Engineer: The target is UPF0587 protein v1g245604, from Zygoptera: MPIFELQLKASLENTAKIQTSKGMFWKIRFACSSCHEMSAQYMEFNADEETDVGRGKANLASKCHFCGRVRSVLVMPKSEQAYVASEPPAFSTIIKFDCRGMEPVEYAPGEGWVVEAESGEVYLDVDLTECEWVDYDSRNQCPVGIYCLESQFQKE

The starting minibinder is: QRFRFGFDAAGLRDSARSRRGRRALEVLFKAADDVERLFERNGGKNAELYRFILRRAFRELARIVEKDPDSFSLRAARFYLEVLKAFAKAVQSQ

In silico complex, binder last:
Amino acid sequence: MPIFELQLKASLENTAKIQTSKGMFWKIRFACSSCHEMSAQYMEFNADEETDVGRGKANLASKCHFCGRVRSVLVMPKSEQAYVASEPPAFSTIIKFDCRGMEPVEYAPGEGWVVEAESGEVYLDVDLTECEWVDYDSRNQCPVGIYCLESQFQKE
Amino acid sequence: QRFRFGFDAAGLRDSARSRRGRRALEVLFKAADDVERLFERNGGKNAELYRFILRRAFRELARIVEKDPDSFSLRAARFYLEVLKAFAKAVQSQ
Repeated sequence: MPIFELQLKASLENTAKIQTSKGMFWKIRFACSSCHEMSAQYMEFNADEETDVGRGKANLASKCHFCGRVRSVLVMPKSEQAYVASEPPAFSTIIKFDCRGMEPVEYAPGEGWVVEAESGEVYLDVDLTECEWVDYDSRNQCPVGIYCLESQFQKE
Repeated sequence: QRFRFGFDAAGLRDSARSRRGRRALEVLFKAADDVERLFERNGGKNAELYRFILRRAFRELARIVEKDPDSFSLRAARFYLEVLKAFAKAVQSQ
């Protein structure tokens, strides 16, 4: 079962954790496992939308434009993990995907993130498309922020 | 948050051409509102002076954003948040 971990690394300021939300859209570019051609477009999918692929399930299924092989991705149930501050910042797994017929190559951060400040203040629908975010924490009267967001995939 | 530092904060936010710029202005106006409430609750002899200084700082920011609505960023917002934090501490220490 080809499981890939999406890992994040970021510098956090007064911020305890970054969490996924239910129904969050994932925006990933894939390479075909058969012909190795990289898709020109990011594929978008979420864990709440399923389709049938043979005898299994997927959140997104398609044919490779170059070789015609059927390929799919499924968000692994209960694989979501918060990104927690560390010193120094390090890559940490936040979700896992079952990828069949293709391998994830590049993640494009989107919206819908949930962020918790060290004060316990919670920010919903956080937009990380520019790989940074800042807000104001009125409990502690300080900035809270995410900087230099990087991502990578690691095959299990 | 119609009223902040003597100008129309909502109008300024809406004139910013980028989503990042609008978001950054929203962040600053949250902090400014909080500081203004602190002045009203805990103000002392210097409360009006601090409010005047903050109003001038935000009018200058508004002028900058109006000239180039895409020049303001989340990093600039962080800088101004530190300024507002310093003023809030000064009010509380009265």

Where do they meet?

Analyst: Binder helices 2 and 4 lie against a site made mostly of strands. One part is acidic, with the target's Glu13, Glu111, Asp127, Glu130, Glu132 and Asp135 facing binder arginines and a lysine. The other offers uncharged side chains, including Val134, Tyr136, Gln141 and Pro143. All structures and binding outcomes here come from prediction, not measurement.

Engineer: How does predicted affinity change in the first trial, with binder Ala77 to Ile?

Analyst: It falls, so the starting sequence remains the working design. Ala77, in helix 4, has no lasting contact with the target, and the mutant cannot be placed reliably. Isoleucine branches close to the backbone and may fit this helical position poorly.

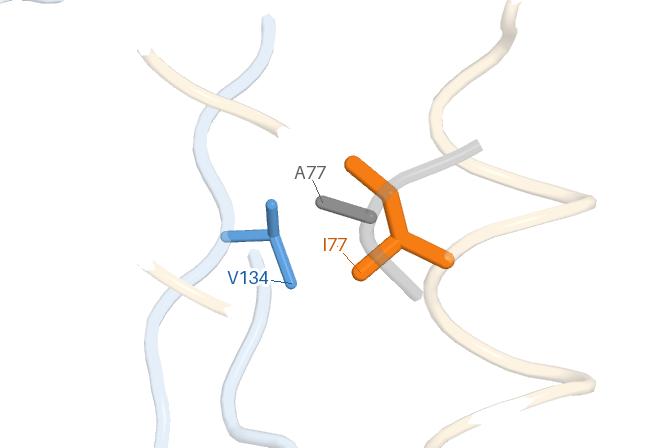
Ala77 to Ile near target Val134, with the old side chain gray, the new one orange and target residues blue. These views use one predicted model apiece and draw its polar contacts as dashes; only those that persist from model to model count as bonds in the text.

Engineer: Should I expect Arg19 to Lys with Lys85 to Ala to boost binding?

Analyst: Yes, a large boost is predicted, and both mutations enter the working design. In helix 2, Lys19 keeps arginine's salt bridges to the target's Glu111 and Asp127. In helix 4, Lys85 rests against target Gln141 and Cys142, whereas alanine only grazes them and Tyr136. Binder Arg23 also gains a hydrogen bond to the target's Val134 backbone. Less bulk at 85 may let the helices settle, but neither mutation can be credited alone.

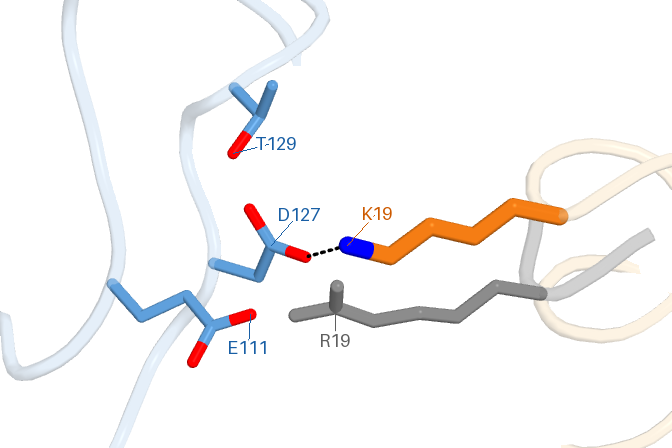
Arg19 to Lys, with target Glu111, Asp127 and Thr129.

Engineer: Would Leu84 to Val with Ala85 to Thr help or hurt the interaction?

Analyst: Hurt, and badly, by the prediction. Valine loses leucine's faint touch on target Tyr136, while threonine presses more closely than alanine on Tyr136, Gln141 and Cys142. Both new residues branch near the backbone, so together they may strain helix 4 despite the added contact.

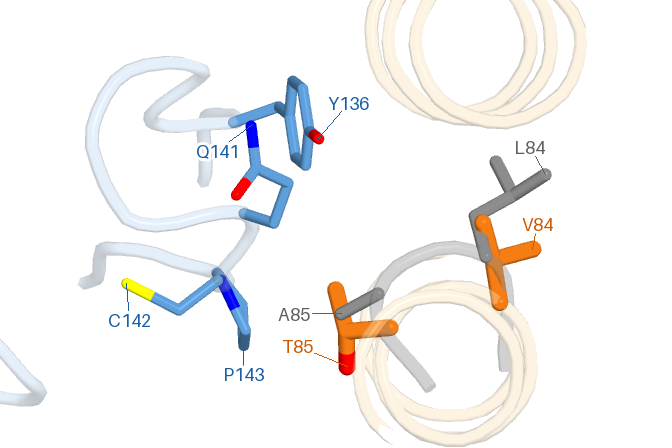
Leu84 to Val and Ala85 to Thr, with target Tyr136, Gln141, Cys142 and Pro143.

Engineer: What's your verdict on Ala88 to Arg: a help, a hindrance or neither?

Analyst: A major predicted hindrance. Ala88, in helix 4, sits against the target's Gln141, and with arginine no dependable binding arrangement emerges. A long, charged side chain probably lacks room there.

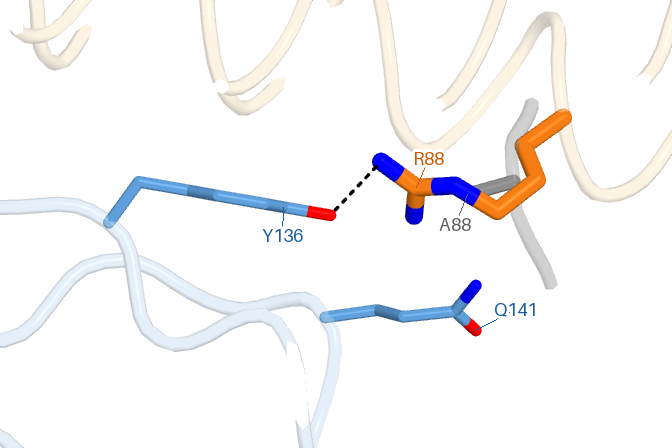
Ala88 to Arg, with target Tyr136 and Gln141.

Engineer: Is the variant with Val35 to Leu and Lys89 to Phe a stronger binder?

Analyst: No, it's predicted to be much weaker. Val35 in helix 2 skims target Tyr136 and Gln141, and Lys89 in helix 4 skims Asn140 and Gln141. Neither replacement keeps a consistent contact, so the added hydrophobic bulk finds no partner. Such small losses don't explain the size of the drop.

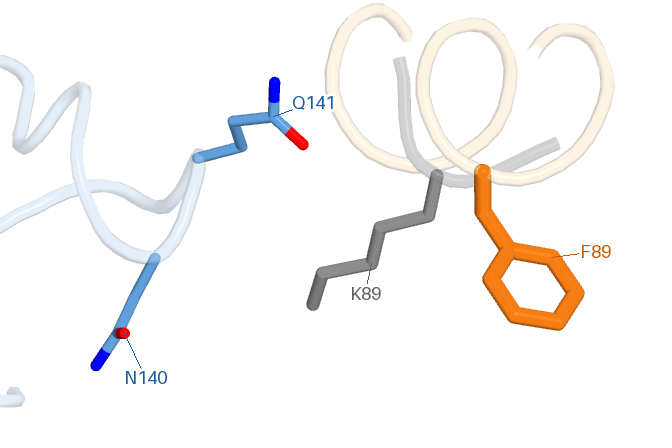
Lys89 to Phe, with target Asn140 and Gln141.

Engineer: Weaker or stronger: the binder with Leu74 to Ala and Glu82 to Lys?

Analyst: Weaker, in the prediction. Locally, both helix 4 mutations look attractive. Ala74 retains leucine's contacts with target Glu132 and Val134, adding Trp133 and a backbone hydrogen bond to Glu132. Lys82 turns a like-charge pairing with target Glu13 into a salt bridge, though contact with Pro143 goes. However, binder Lys19 loses its bridges to Glu111 and Asp127, and Arg20 its bridge to Glu132. The binder may shift at helix 2's expense.

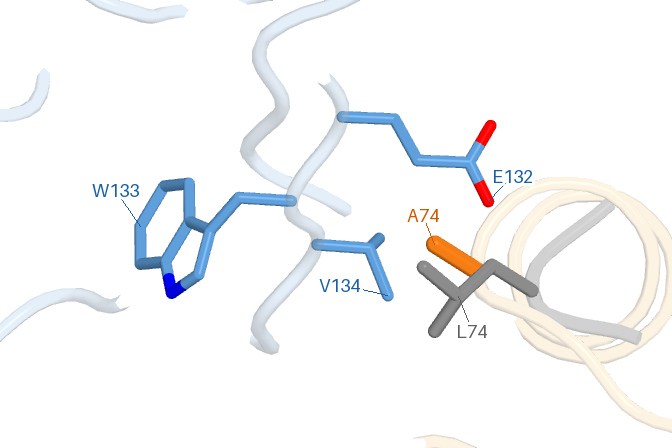
Leu74 to Ala, with target Glu132, Trp133 and Val134.

Engineer: What happens to predicted affinity with Leu84 to Val and Ala85 to Phe?

Analyst: It falls steeply. The original pair lightly touches the target around Tyr136, while the mutant has no trustworthy placement. A rigid ring at 85 could crowd the site, but Val84 appears in both this trial and the threonine one, and could be responsible.

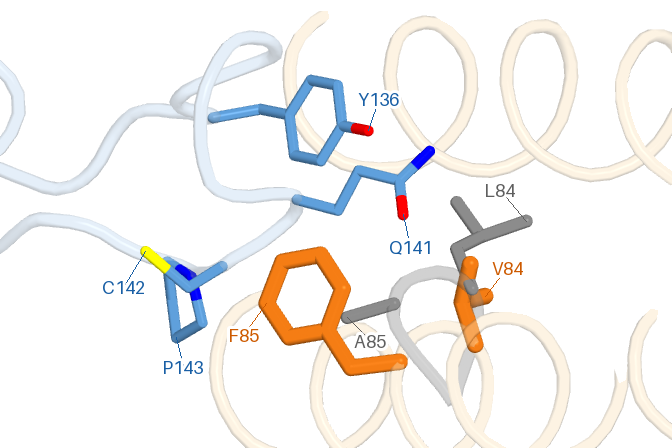
Leu84 to Val and Ala85 to Phe, with target Tyr136, Gln141, Cys142 and Pro143.

Engineer: Should I expect a boost from Asp34 to Ser?

Analyst: Yes, a large one is predicted, and Ser34 joins the working design. At this point Asp34, in helix 2, hydrogen-bonds to target Ser138. Serine keeps that bond, adds one to Gln141 and nestles against Tyr136, while binder Leu38 now reaches Gln141. A small neutral hydroxyl probably fits better and avoids bringing negative charge to an acidic target. That seems to outweigh losing the binder's Arg20 bridge to Glu132 and Glu82 contact with Pro143.

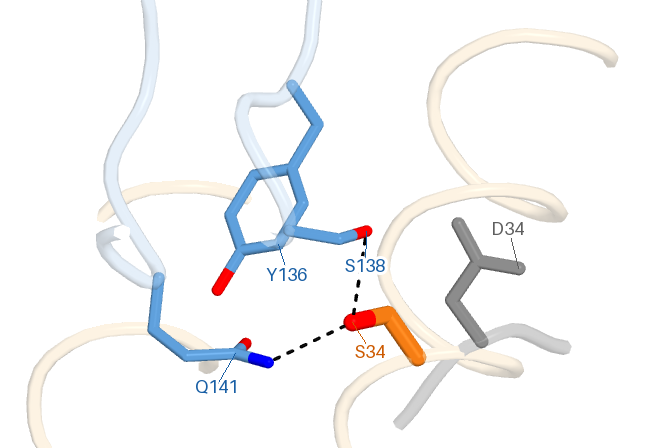
Asp34 to Ser, with target Tyr136, Ser138 and Gln141.

Engineer: Would Val35 to Leu with Arg78 to His help or hurt?

Analyst: Hurt, according to the model. Leu35 again loses valine's light contacts. Arg78, in helix 4, forms a salt bridge with target Glu13, hydrogen-bonds to Tyr147 and lies against it and Val134. The shorter, mostly neutral histidine instead hydrogen-bonds to Glu13 and touches Pro143. Either mutation could account for the decline.

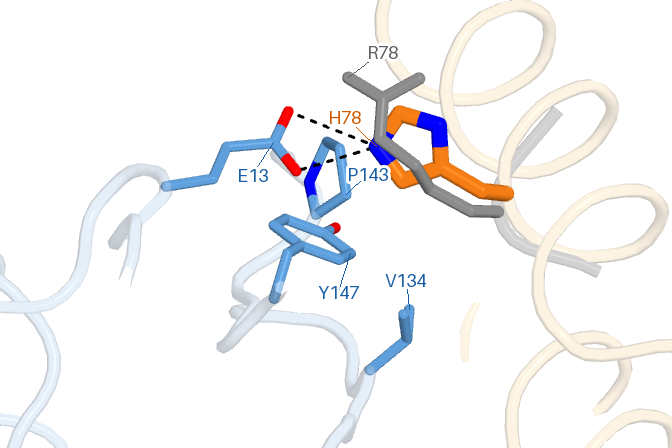
Arg78 to His, with target Glu13, Val134, Pro143 and Tyr147.

Engineer: Your verdict on Ser34 to Tyr?

Analyst: A severe hindrance, as modelled. Tyrosine leans on target Ser138 but gives up serine's hydrogen bonds to Ser138 and Gln141 and its fit against Tyr136. The ring probably carries its hydroxyl too far out to serve the same partners.

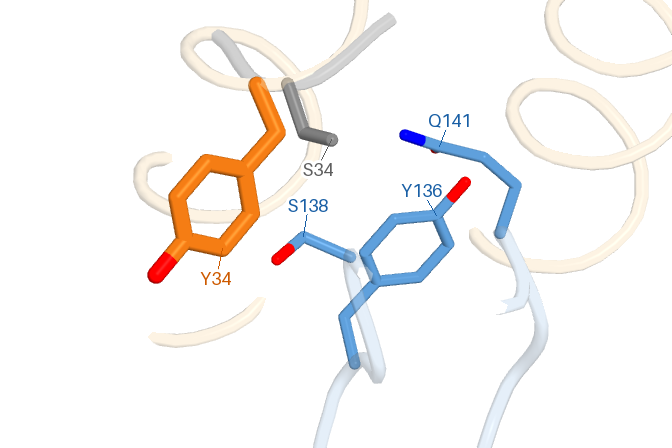
Ser34 to Tyr, with target Tyr136, Ser138 and Gln141.

Engineer: Does Val27 to Ile with Arg78 to His make a stronger binder?

Analyst: No, it's predicted to bind about as well, and neither mutation is kept. In helix 2, Ile27 retains valine's contact with target Asp135 and adds Val134. His78 loses the salt bridge but hydrogen-bonds to both Glu13 and Tyr147 this time, and touches Pro143. Histidine may be tolerable, or isoleucine may offset its cost.

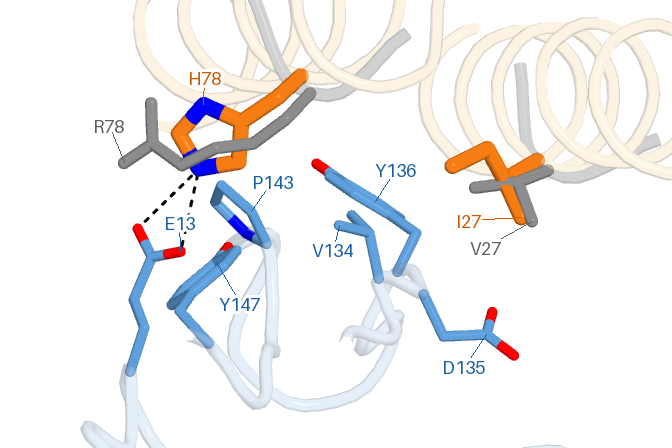
Val27 to Ile and Arg78 to His, with target Glu13, Val134, Asp135, Tyr136, Pro143 and Tyr147.

Engineer: Weaker or stronger with Arg23 to Asn and Val27 to Ile?

Analyst: Weaker is the prediction. Arg23 reaches from helix 2 to form a salt bridge with target Asp135 and a hydrogen bond to the Val134 backbone. Short, neutral asparagine does neither. Ile27 touches Asp135 just as valine does, so losing arginine is the likelier cause, though it isn't tested alone.

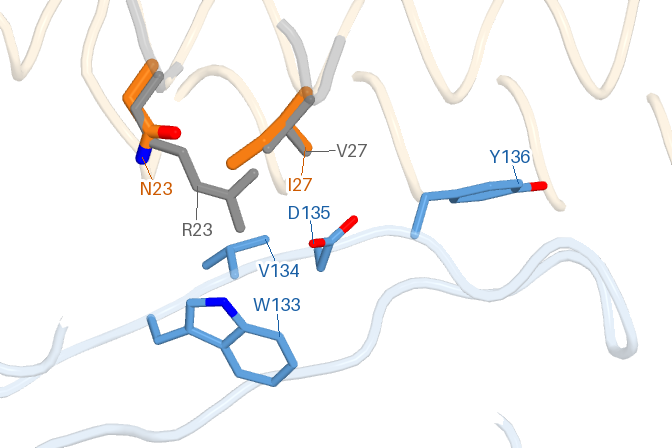
Arg23 to Asn and Val27 to Ile, with target Trp133, Val134, Asp135 and Tyr136.

Engineer: Describe the change in predicted affinity from Leu74 to Tyr.

Analyst: It falls sharply. Tyrosine keeps leucine's contacts with target Trp133 and Val134 and adds Glu132. Binder Arg20 regains its bridge to Glu132, while Arg78 leaves Val134. These contacts don't readily explain the fall, although a rigid ring may fit less comfortably than leucine.

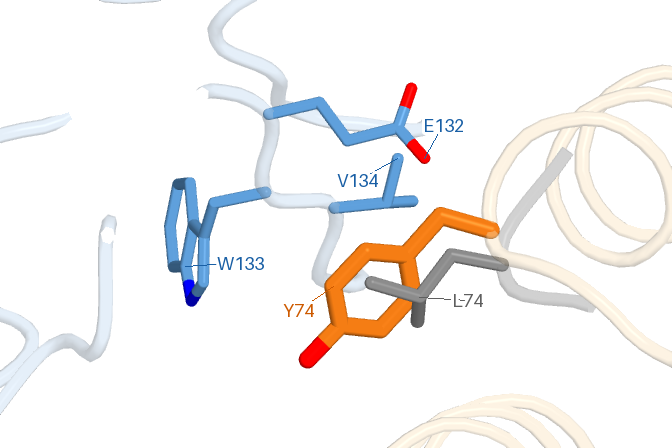
Leu74 to Tyr, with target Glu132, Trp133 and Val134.

Engineer: Is a boost likely from Ile64 to Ala with Ala77 to Leu?

Analyst: No, expect essentially no change, so the working design stays. Position 64, in helix 3, makes no regular target contact either way. Leu77 reaches target Val134, but binder Arg78 loses that contact and Ser34 loses Tyr136, so the changes may cancel. With this partner mutation, at least, position 77 accepts a larger residue, hinting that isoleucine's earlier problem is shape.

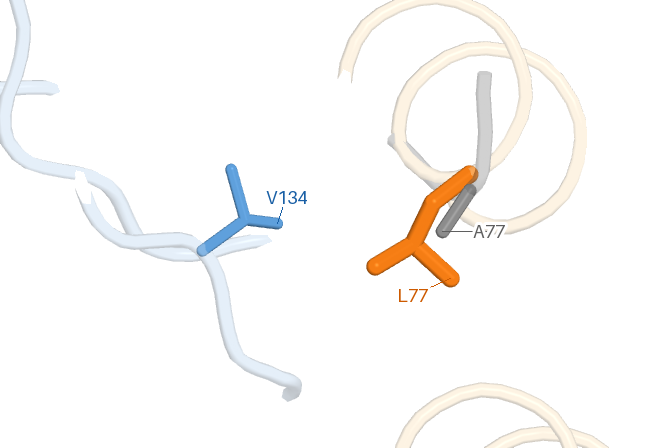
Ala77 to Leu, with target Val134.

Engineer: Would Arg75 to Ile help or hurt?

Analyst: It's predicted to hurt a great deal. Arg75, in helix 4, forms a salt bridge with target Glu132, whereas isoleucine has no charge to offer and no stable contact. The binder's Lys19 also loses Glu111, Ser34 loses Tyr136 and Arg78 loses Val134, suggesting that this bridge helps position both helices.

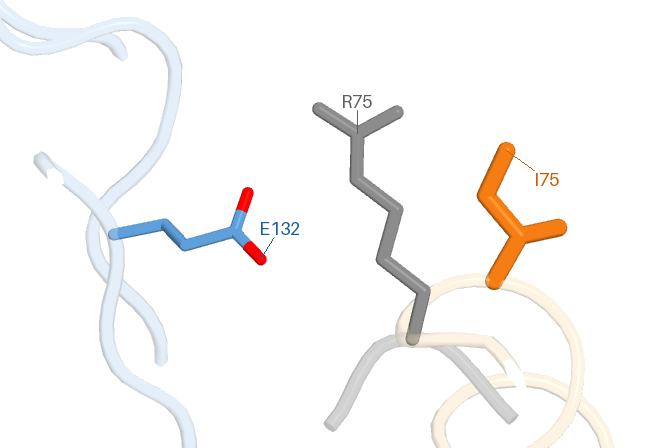
Arg75 to Ile, with target Glu132.

Engineer: And Leu84 to Ala: help, hindrance or neither?

Analyst: A large predicted hindrance. Both residues only brush target Tyr136, so direct contact doesn't explain it. Leucine may support the binder's own core and hold helix 4 in place, which would also fit the declines in both Val84 variants.

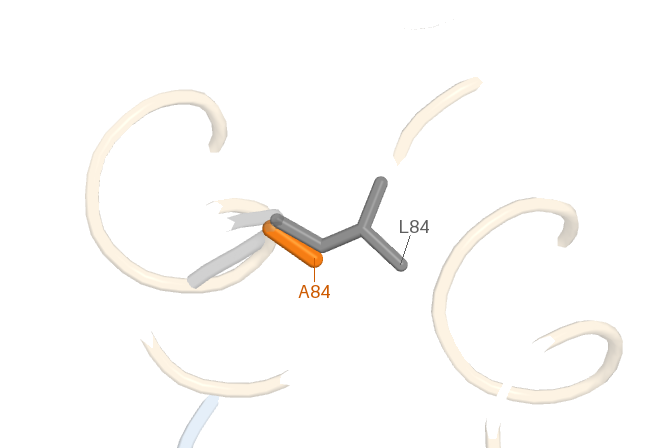
Leu84 to Ala, with no target residue near enough to be drawn.

Engineer: Is the Val27 to Ser variant a stronger binder?

Analyst: No, it's modelled as far weaker. Serine stays against target Asp135 and adds a hydrogen bond to it. But binder Arg23 loses its bonds to both Asp135 and the Val134 backbone, and Ser34 slips off Tyr136. A branched hydrophobic residue at 27, whether valine or isoleucine, may keep helix 2 properly seated.

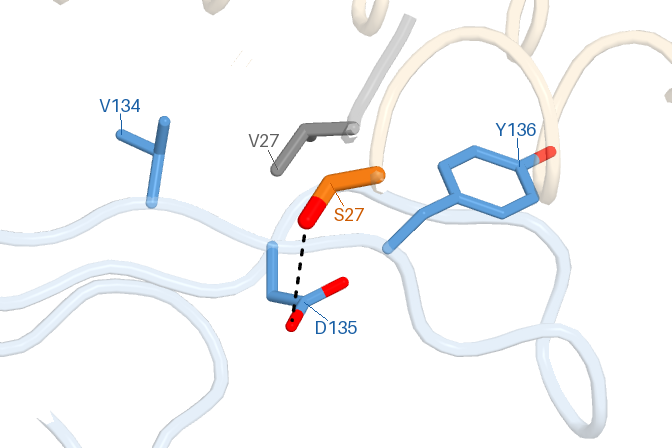
Val27 to Ser, with target Val134, Asp135 and Tyr136.

Engineer: Weaker or stronger with Ser34 to His?

Analyst: Much weaker, by the prediction. Histidine touches target Tyr136, Ser138 and Gln141, but replaces serine's hydrogen bonds to the latter two with one to Tyr136. Binder Gln92 gains a hydrogen bond to Gln141, while Ala88 loses contact with it. As with tyrosine, a ring seems too bulky here.

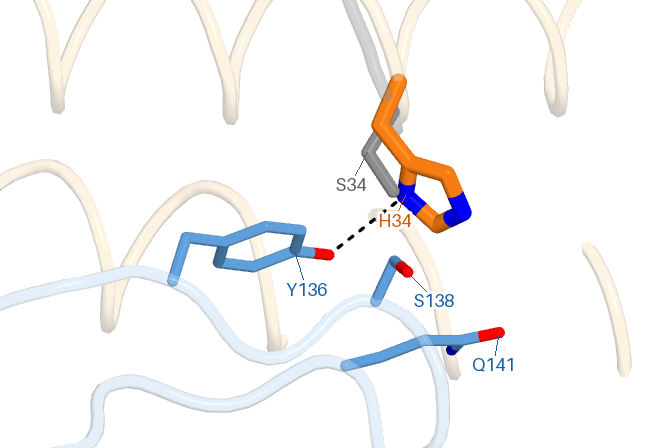
Ser34 to His, with target Tyr136, Ser138 and Gln141.

Engineer: Which design comes out best overall?

Analyst: The one carrying Arg19 to Lys, Asp34 to Ser and Lys85 to Ala. It's predicted to bind far better than the start, with a confidently modelled interface. Its sequence is: QRFRFGFDAAGLRDSARSKRGRRALEVLFKAADSVERLFERNGGKNAELYRFILRRAFRELARIVEKDPDSFSLRAARFYLEVLAAFAKAVQSQ

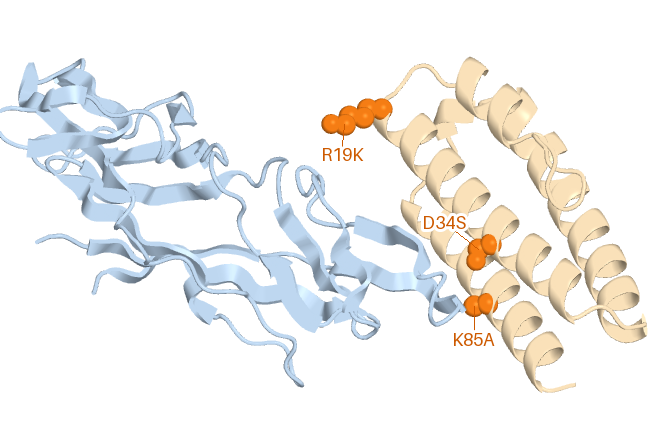
The final complex, with the target pale blue, the binder pale orange and side chains that differ from the start as orange spheres.

Engineer: So what does this target want from a binder?

Analyst: The predictions favor long, positive side chains across its acidic patch. Binder Lys19 pairs with target Glu111 and Asp127, Arg20 with Glu130, Arg23 and Lys30 with Asp135, Arg75 with Glu132, and Arg78 with Glu13. The evidence is clearest for Arg75, while histidine may be tolerated at 78.

Around the target's Tyr136, Ser138 and Gln141, they favor small residues: a neutral hydrogen-bonding serine at binder position 34, and alanine at 88 and probably 85. Hydrophobic residues complete the fit, with valine or perhaps isoleucine at 27, Leu74 against target Trp133 and Val134, Leu81 against Tyr136 and Pro143, and Leu84 apparently supporting the fold.

They argue against aspartate or rings at 34, serine at 27, tyrosine at 74, isoleucine at 75 or 77, a smaller residue at 84 and arginine at 88. They also caution against judging a mutation by one new hydrogen bond or salt bridge, since such gains can come with losses elsewhere on the interface.